Nanobody design against a TonB C-terminal domain-containing protein from Verrucomicrobiae

Target: MDIPRFGRRGKFSDDEDDPLGAGDAAEPPVPTLKTQPIYPSALLKKSIGGKVLVTAVVNVSGQVVKATIKQSSGQNDLDKAAVQAVLKWKFKPGKKNGKPVQATCLIPYTFEVKKN

Starting nanobody, numbered sequentially rather than by an antibody scheme: QVQLVESGGGLVQAGGSLRLACIASGRTSSIAAMAWFRQAPGKEREFVAAIFWFGRKTYYGESVKGRFTISRDNAKNTVYLQMNRLKPEDTAVYFCAAADWFFTRPSSEKIYGFWGQGTQVTVSS

Co-folded model of the target and the binder:
Amino acid sequence: MDIPRFGRRGKFSDDEDDPLGAGDAAEPPVPTLKTQPIYPSALLKKSIGGKVLVTAVVNVSGQVVKATIKQSSGQNDLDKAAVQAVLKWKFKPGKKNGKPVQATCLIPYTFEVKKN
Amino acid sequence: QVQLVESGGGLVQAGGSLRLACIASGRTSSIAAMAWFRQAPGKEREFVAAIFWFGRKTYYGESVKGRFTISRDNAKNTVYLQMNRLKPEDTAVYFCAAADWFFTRPSSEKIYGFWGQGTQVTVSS
């Protein structure tokens, strides 16, 4: 199963998201190691960049066990570099009711060539 | 790596309005979300609002929903908090925060790795 799929559009509304003071006891996973992607040299030389948003699944041990593209840069090699970097992140696991649980995070990368 | 500087705090009468700004510098290309928190004297720090950087999703604390609006200017790496119909209980130090990753519950302080020094907002009756 390579891609999660909605049978229809999910709900995305400010009124549906009220995390303050809600009864939900879930604690976020907390990164302990963050990795930067390696800029693909062919694209770097051409100054081809973009923004990538990666979905990371963090297991009960704090390991990233799945990394998928949520928002593509439009360049396969940038997307692949981002996924490879996210797979190396480490976390303290997320918790619910004091017990470690699997959690999902979003990790952005921006590939750009800075001029000074 | 990301530095945040708040501005726009001050003294305002109840019922008035105030607009806070938070300018980000440094590795701003890594920002996934920005948020405002506040802390009144003798109270725990409270989530006010957050904005996700890869879309238009905004989030508000229950006590400010309908009165406060968070917005951003990506070209200036700036987030704003428009505060309308201010009440004495809105008196607090307001902190800007930023995260280089995102979790679905943006009210948790633990997701924000970068914090400003805070700006005082005082609402008199």

Nothing here is measured at the bench; every structure and every outcome is a computed prediction.

Trial 1. S30N/F103W changes the binder's S30, in CDR1, which only grazes target P108, and F103, in CDR3, which rests on target P28 and P29. With these replacements, predicted affinity rises, and the variant becomes the template, the best design so far. N30 lies against target Y109 and hydrogen-bonds to the T110 backbone, while W103 extends to target E27. The binder also shifts, and its R105 forms a salt bridge with target D18. The longer amide and broader ring may both help, but their contributions cannot be separated.

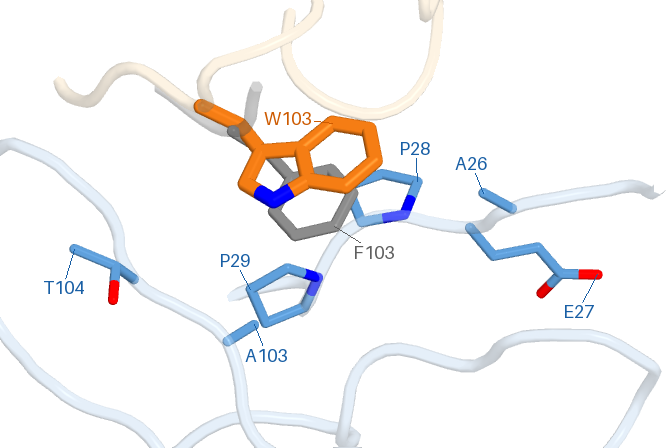
F103W near target E27, P28 and P29, with the old side chain gray, the new one orange and target residues blue. The close-ups each come from a single predicted structure, whose polar contacts are dashed; the text goes by what most predictions agree on, which may be fewer bonds.

Trial 2. N30L/P106N replaces that asparagine beside target Y109 and T110, and a CDR3 proline with no steady target contact. The variant shows a large predicted loss in affinity. Neither new side chain engages the target. Leucine cannot make the amide's hydrogen bond, and removing the proline may also loosen CDR3.

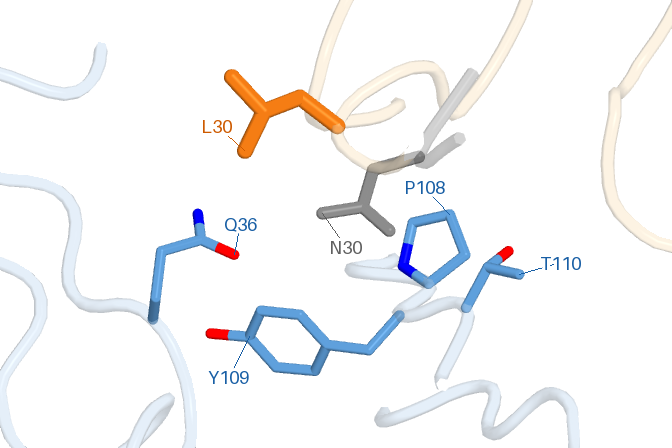
N30L near target Q36, Y109 and T110.

Trial 3. W103Y/S108G alters the binder's tryptophan on target E27 to P29 and its serine against target P28. Judged against the template, the modelled hold is looser. Y103 keeps both prolines and touches target A103 but misses E27; G108 makes no steady contact. Binder K110 also loses its salt bridge to target E27 and its contact with P28, suggesting that this side of CDR3 sits less snugly.

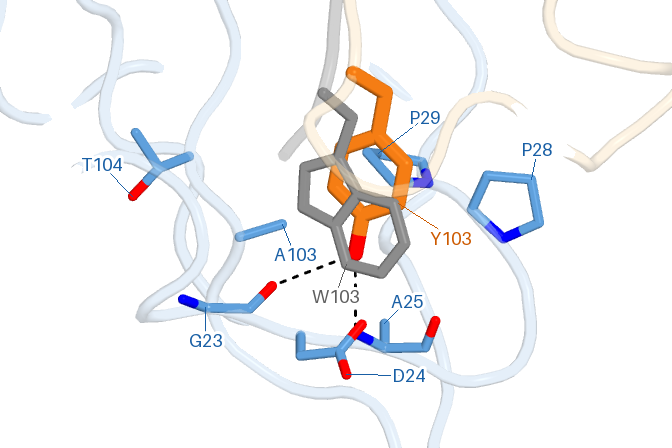
W103Y near target P28, P29 and A103.

Trial 4. N30S/D100P takes away the binder's amide at target Y109 and T110 and its salt bridge to target K34. Predicted affinity falls steeply. S30 has no steady partner, P100 only brushes target K34 and P108, and binder F54 leaves target L53. Serine is probably too short here, and proline may distort the start of CDR3.

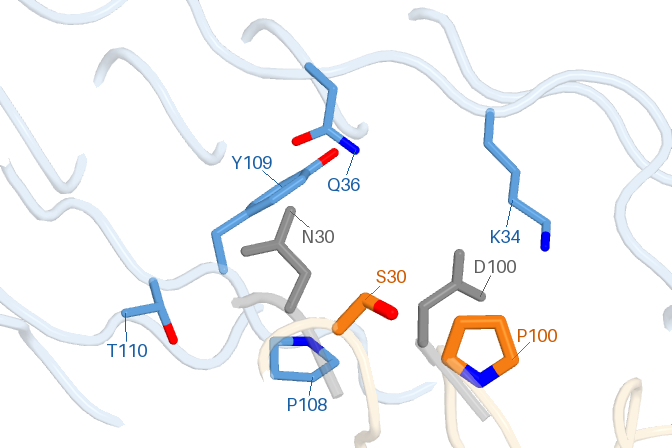
N30S/D100P near target K34, P108, Y109 and T110.

Trial 5. A32T/S107D enlarges a CDR1 alanine lying on target P108 and puts a charge on a CDR3 serine that just skims target F12. The computed result is a large loss in affinity. T32 still meets P108, D107 finds no partner, and binder R105 loses its bridge to target D18. The contacts explain little, though a branched side chain could crowd position 32 or aspartate could upset the loop.

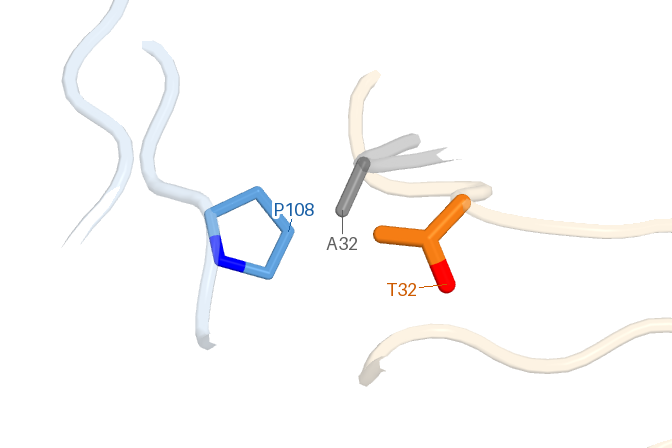
A32T beside target P108.

Trial 6. F102W/S108N changes the binder's F102, which lies on target L106 and pairs with it backbone to backbone, and S108, against target P28. The predicted hold is firmer, and this becomes the template. W102 keeps both interactions with L106 and adds target P19; N108 stays on P28. Binder W103 gains target A25, although R105 gives up target D18. The larger ring plausibly helps by linking the target's strand to its N-terminal loop, though the asparagine may contribute too.

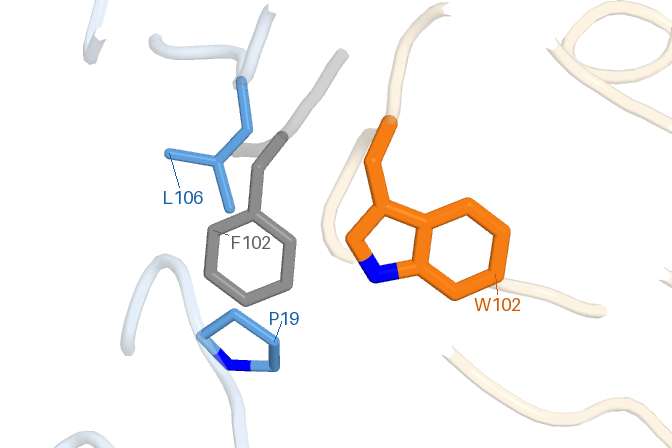
F102W near target P19 and L106.

Trial 7. S29Y/W103H replaces the binder's S29, which touches target T110 and hydrogen-bonds to it through the backbone, and W103, now spanning target A25 to P29. Modelled affinity drops sharply. Y29 retains only the hydrogen bond. H103 bonds to the backbone of target T104 but covers just P28 and P29 of the loop, so lost ring surface is a likely cost.

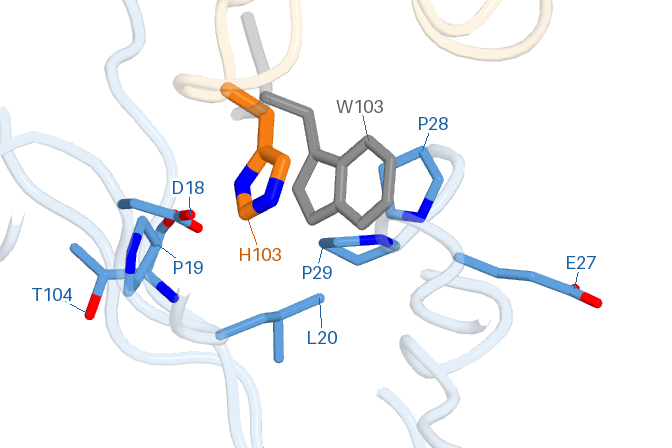
W103H near target E27, P28, P29 and T104.

Trial 8. R105M/S107I makes two CDR3 positions hydrophobic: the arginine hydrogen-bonds to the backbone of target A25, and the serine has no steady contact. The prediction is a large loss in affinity. M105 settles among target F6, A22 and A26, I107 remains unengaged, and binder W103 loses target A25. The missing hydrogen bond may matter, or isoleucine may disturb the shape of CDR3.

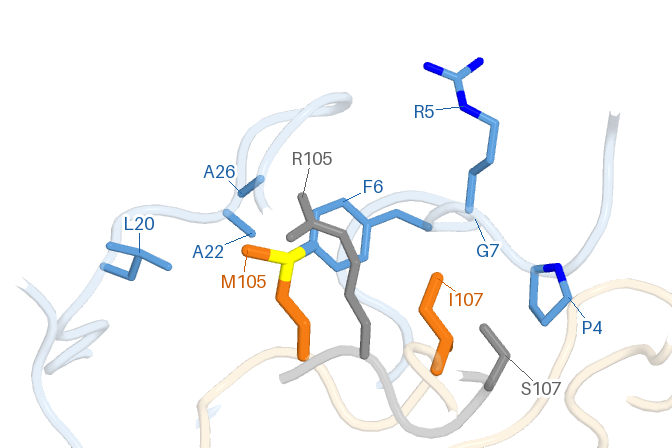
R105M/S107I near target F6, A22 and A26.

Trial 9. K57H/W103Q changes a CDR2 lysine against target D17 and the binder's tryptophan along target A25 to P29. Compared with the template, the computed hold is much looser. H57 has no steady contact, and Q103 reaches only the two prolines. As with histidine, a smaller polar side chain seems a poor substitute for the indole.

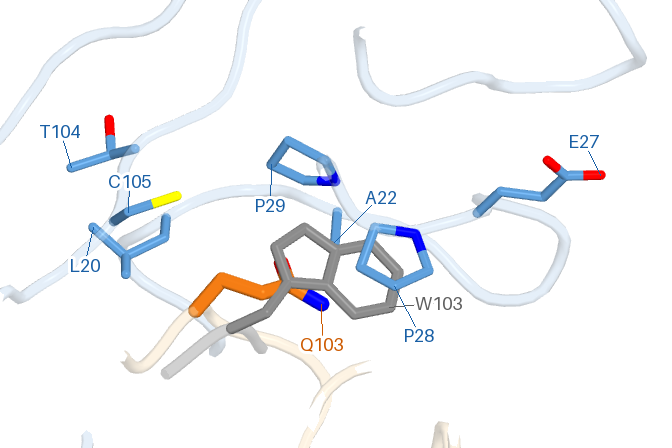
W103Q near target E27, P28 and P29.

Trial 10. S29Q/T104E alters the binder's serine on target T110 and its threonine against target D18 and L20. Predicted affinity holds, and the template stays. Q29 preserves the serine's interactions, as suits a hydrogen bond made by the backbone. E104 only grazes target F6, K11 and F12, while binder F47 picks up target L20. The target's N-terminal stretch appears able to rearrange at little net cost.

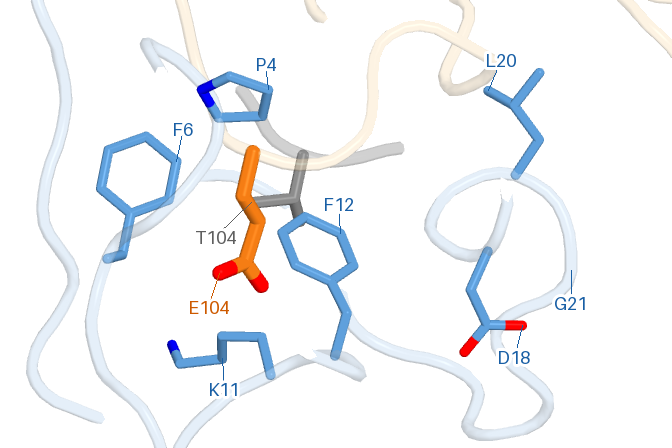
T104E near target F6, K11, F12, D18 and L20.

Trial 11. F52A/K57R changes two CDR2 residues, the phenylalanine on target L106 and the lysine on target D17. The variant shows a modelled loss in affinity. R57 moves to target E16, and A52 has no steady contact. Since arginine keeps the charge, uncovering the hydrophobic L106 is the likelier cause.

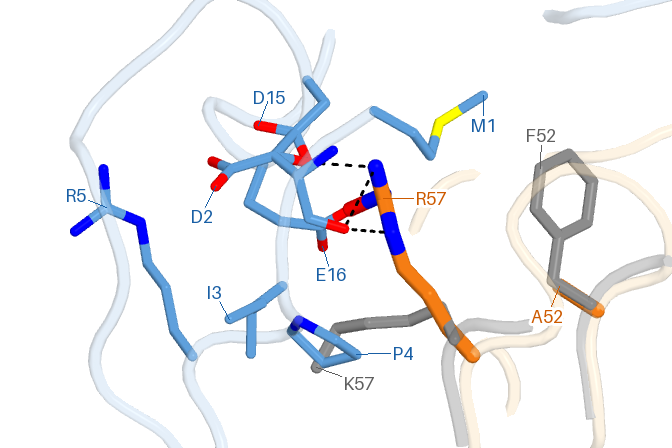
F52A/K57R near target D15 and E16.

Trial 12. F54K/S107F replaces the CDR2 ring covering target L53 and P108, along with the binder's unengaged S107. The predicted hold is far looser. K54 leaves both partners for target Q71, and F107 finds none. Lysine probably suits that nonpolar patch badly. However, every replacement of S107 has accompanied a large loss, so the serine may matter to the loop itself.

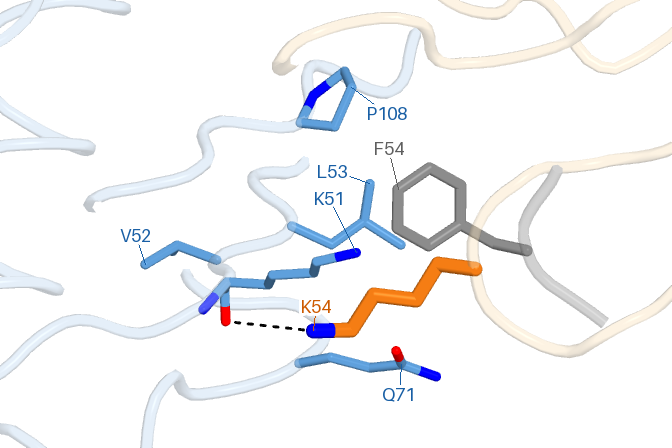
F54K near target L53, Q71 and P108.

Trial 13. I31L/W101Y changes a CDR1 isoleucine that brushes target P108 and a CDR3 tryptophan among target P29, V30, P31, W89 and C105. Computed affinity rises, and this becomes the template. L31 still only brushes P108. Y101 keeps P29, P31 and C105, trades V30 and W89 for F91, and hydrogen-bonds to the P29 backbone. A ring bearing a hydroxyl seems well matched to this hydrophobic site with its available backbone partner, though L31 could help indirectly.

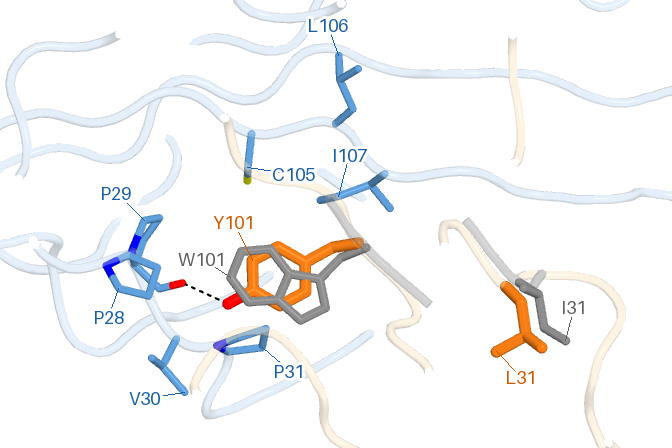
I31L/W101Y near target P29, V30, P31 and C105.

Trial 14. S29G/K110E strips the side chain from the binder's serine on target T110 and reverses the charge of its lysine, which bridges to target E27 and touches P28. No real change in affinity is predicted, so neither is kept. G29 retains the backbone hydrogen bond. E110 sits near the like-charged E27 but forms a salt bridge with target K92, which may compensate.

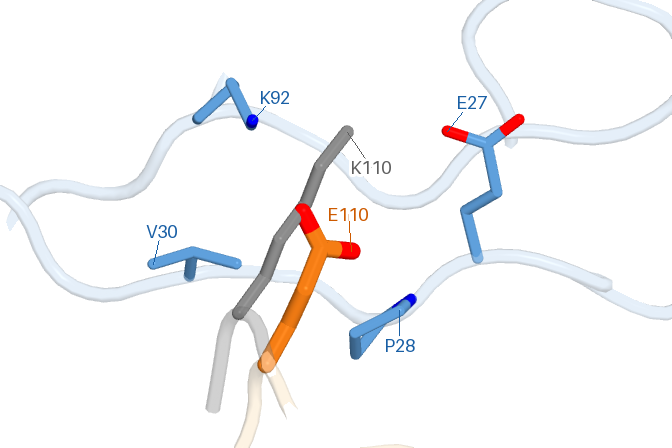
K110E near target E27, P28 and K92.

Trial 15. D100Y/N108W puts aromatics in place of the binder's aspartate, salt-bridged to target K34, and its asparagine on target P28. The modelled hold is neither firmer nor looser, and the template stands. Y100 leans on K34 without the bridge, while W108 covers target A26 to P28 and hydrogen-bonds to the A26 backbone. Binder T104 and R105 lose target A22 and A25, so gains and losses may cancel.

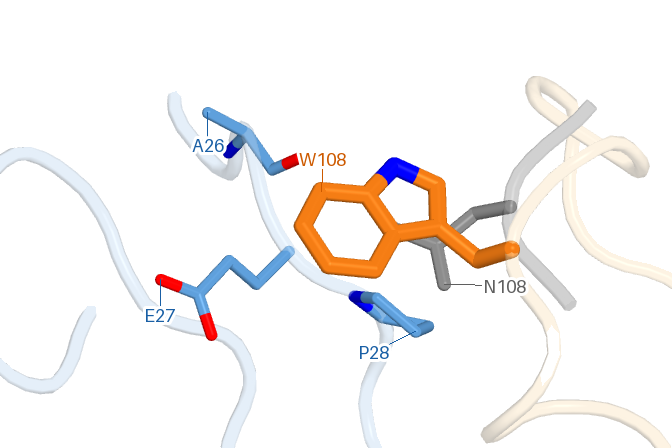
N108W near target A26, E27 and P28.

Trial 16. N30F/F52V replaces the binder's N30, which lies on target Y109 and hydrogen-bonds to Q36 and the T110 backbone, and F52, on target L106. Predicted affinity falls. F30 touches Q36 and Y109 without the hydrogen bonds, V52 falls short of L106, and binder F54 slips off target P108. Both changes could contribute, in line with earlier trials at these positions.

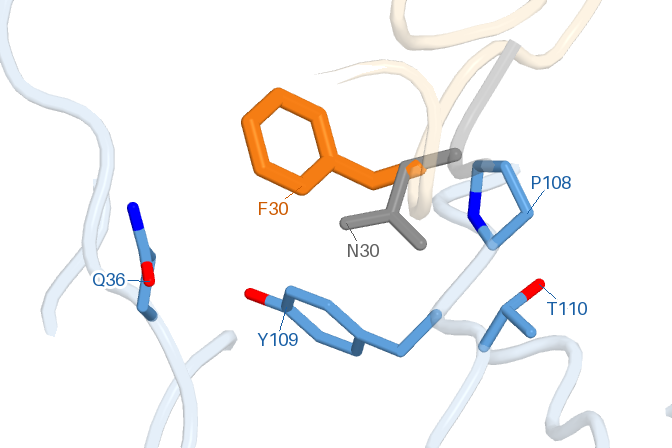
N30F near target Q36, Y109 and T110.

Trial 17. F54Y/K57G adds a hydroxyl to the binder's ring on target L53 and P108 and removes a lysine that now only skims target D17. Computed affinity is essentially unchanged, and the template stays. Y54 keeps both partners and gains a hydrogen bond from its backbone to target Q71; G57 is unengaged. The ring seems to be what counts at 54, with the lysine dispensable.

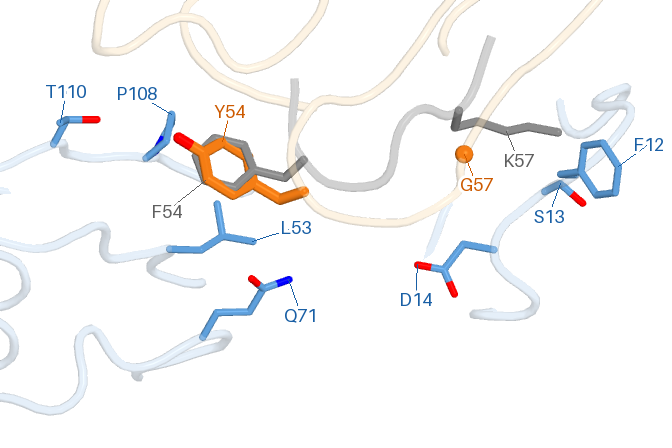
F54Y/K57G near target L53, Q71 and P108.

Trial 18. Y101W/W103F restores the starting residues in place of the binder's tyrosine, bonded to the target P29 backbone, and its tryptophan along target A25 to P29. Against the template, the predicted hold is looser. W101 regains target V30 and W89 but loses F91 and the hydrogen bond, and F103 covers only P28 and P29. This supports the tyrosine and tryptophan as a pair without apportioning credit.

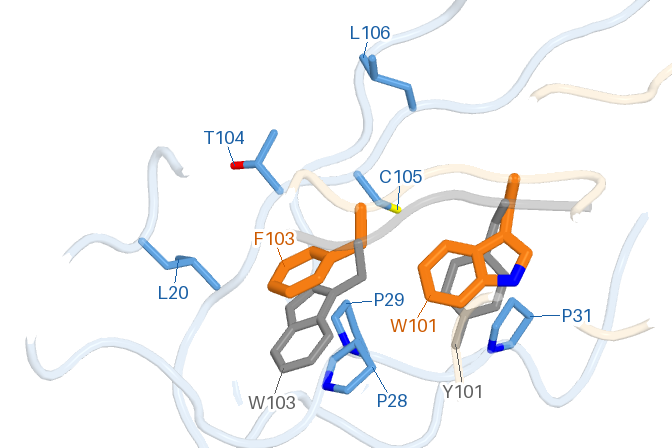
Y101W/W103F near target P28, P29, P31 and C105.

The best design comes from trial 13 and carries S30N/I31L/W101Y/F102W/F103W/S108N. It is predicted to bind far better than the starting nanobody, with a confidently modelled interface.

Final sequence: QVQLVESGGGLVQAGGSLRLACIASGRTSNLAAMAWFRQAPGKEREFVAAIFWFGRKTYYGESVKGRFTISRDNAKNTVYLQMNRLKPEDTAVYFCAAADYWWTRPSNEKIYGFWGQGTQVTVSS

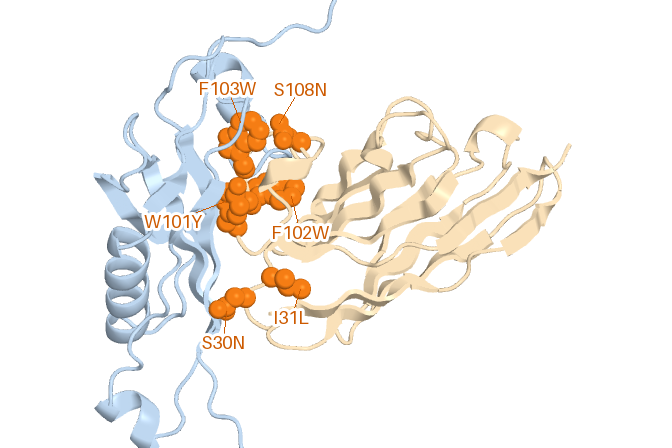
The final complex, with the target pale blue, the binder pale orange and side chains that differ from the start as orange spheres.

The predictions favor a binder with three adjacent aromatics in CDR3: tyrosine at 101, bonded to the target P29 backbone beside P31, F91 and C105; tryptophan at 102, paired with target L106 and reaching P19; and tryptophan at 103, along target A25 to P29. They also favor rings at binder positions 52 and 54 to cover target L106, L53 and P108, and asparagine at 30 to hydrogen-bond with target Q36 and T110. Binder position 29 accepts glycine or glutamine, and the salt bridges from D100 and K110 appear exchangeable for other contacts.

Because replacements came in pairs, the cautions are inferences. The predictions argue against smaller residues at binder positions 52 and 103, lysine at 54, proline at 100 and losing the amide at 30. A32, R105, P106 and especially S107 of the binder also look best left alone, even though the last two make no steady contact with the target.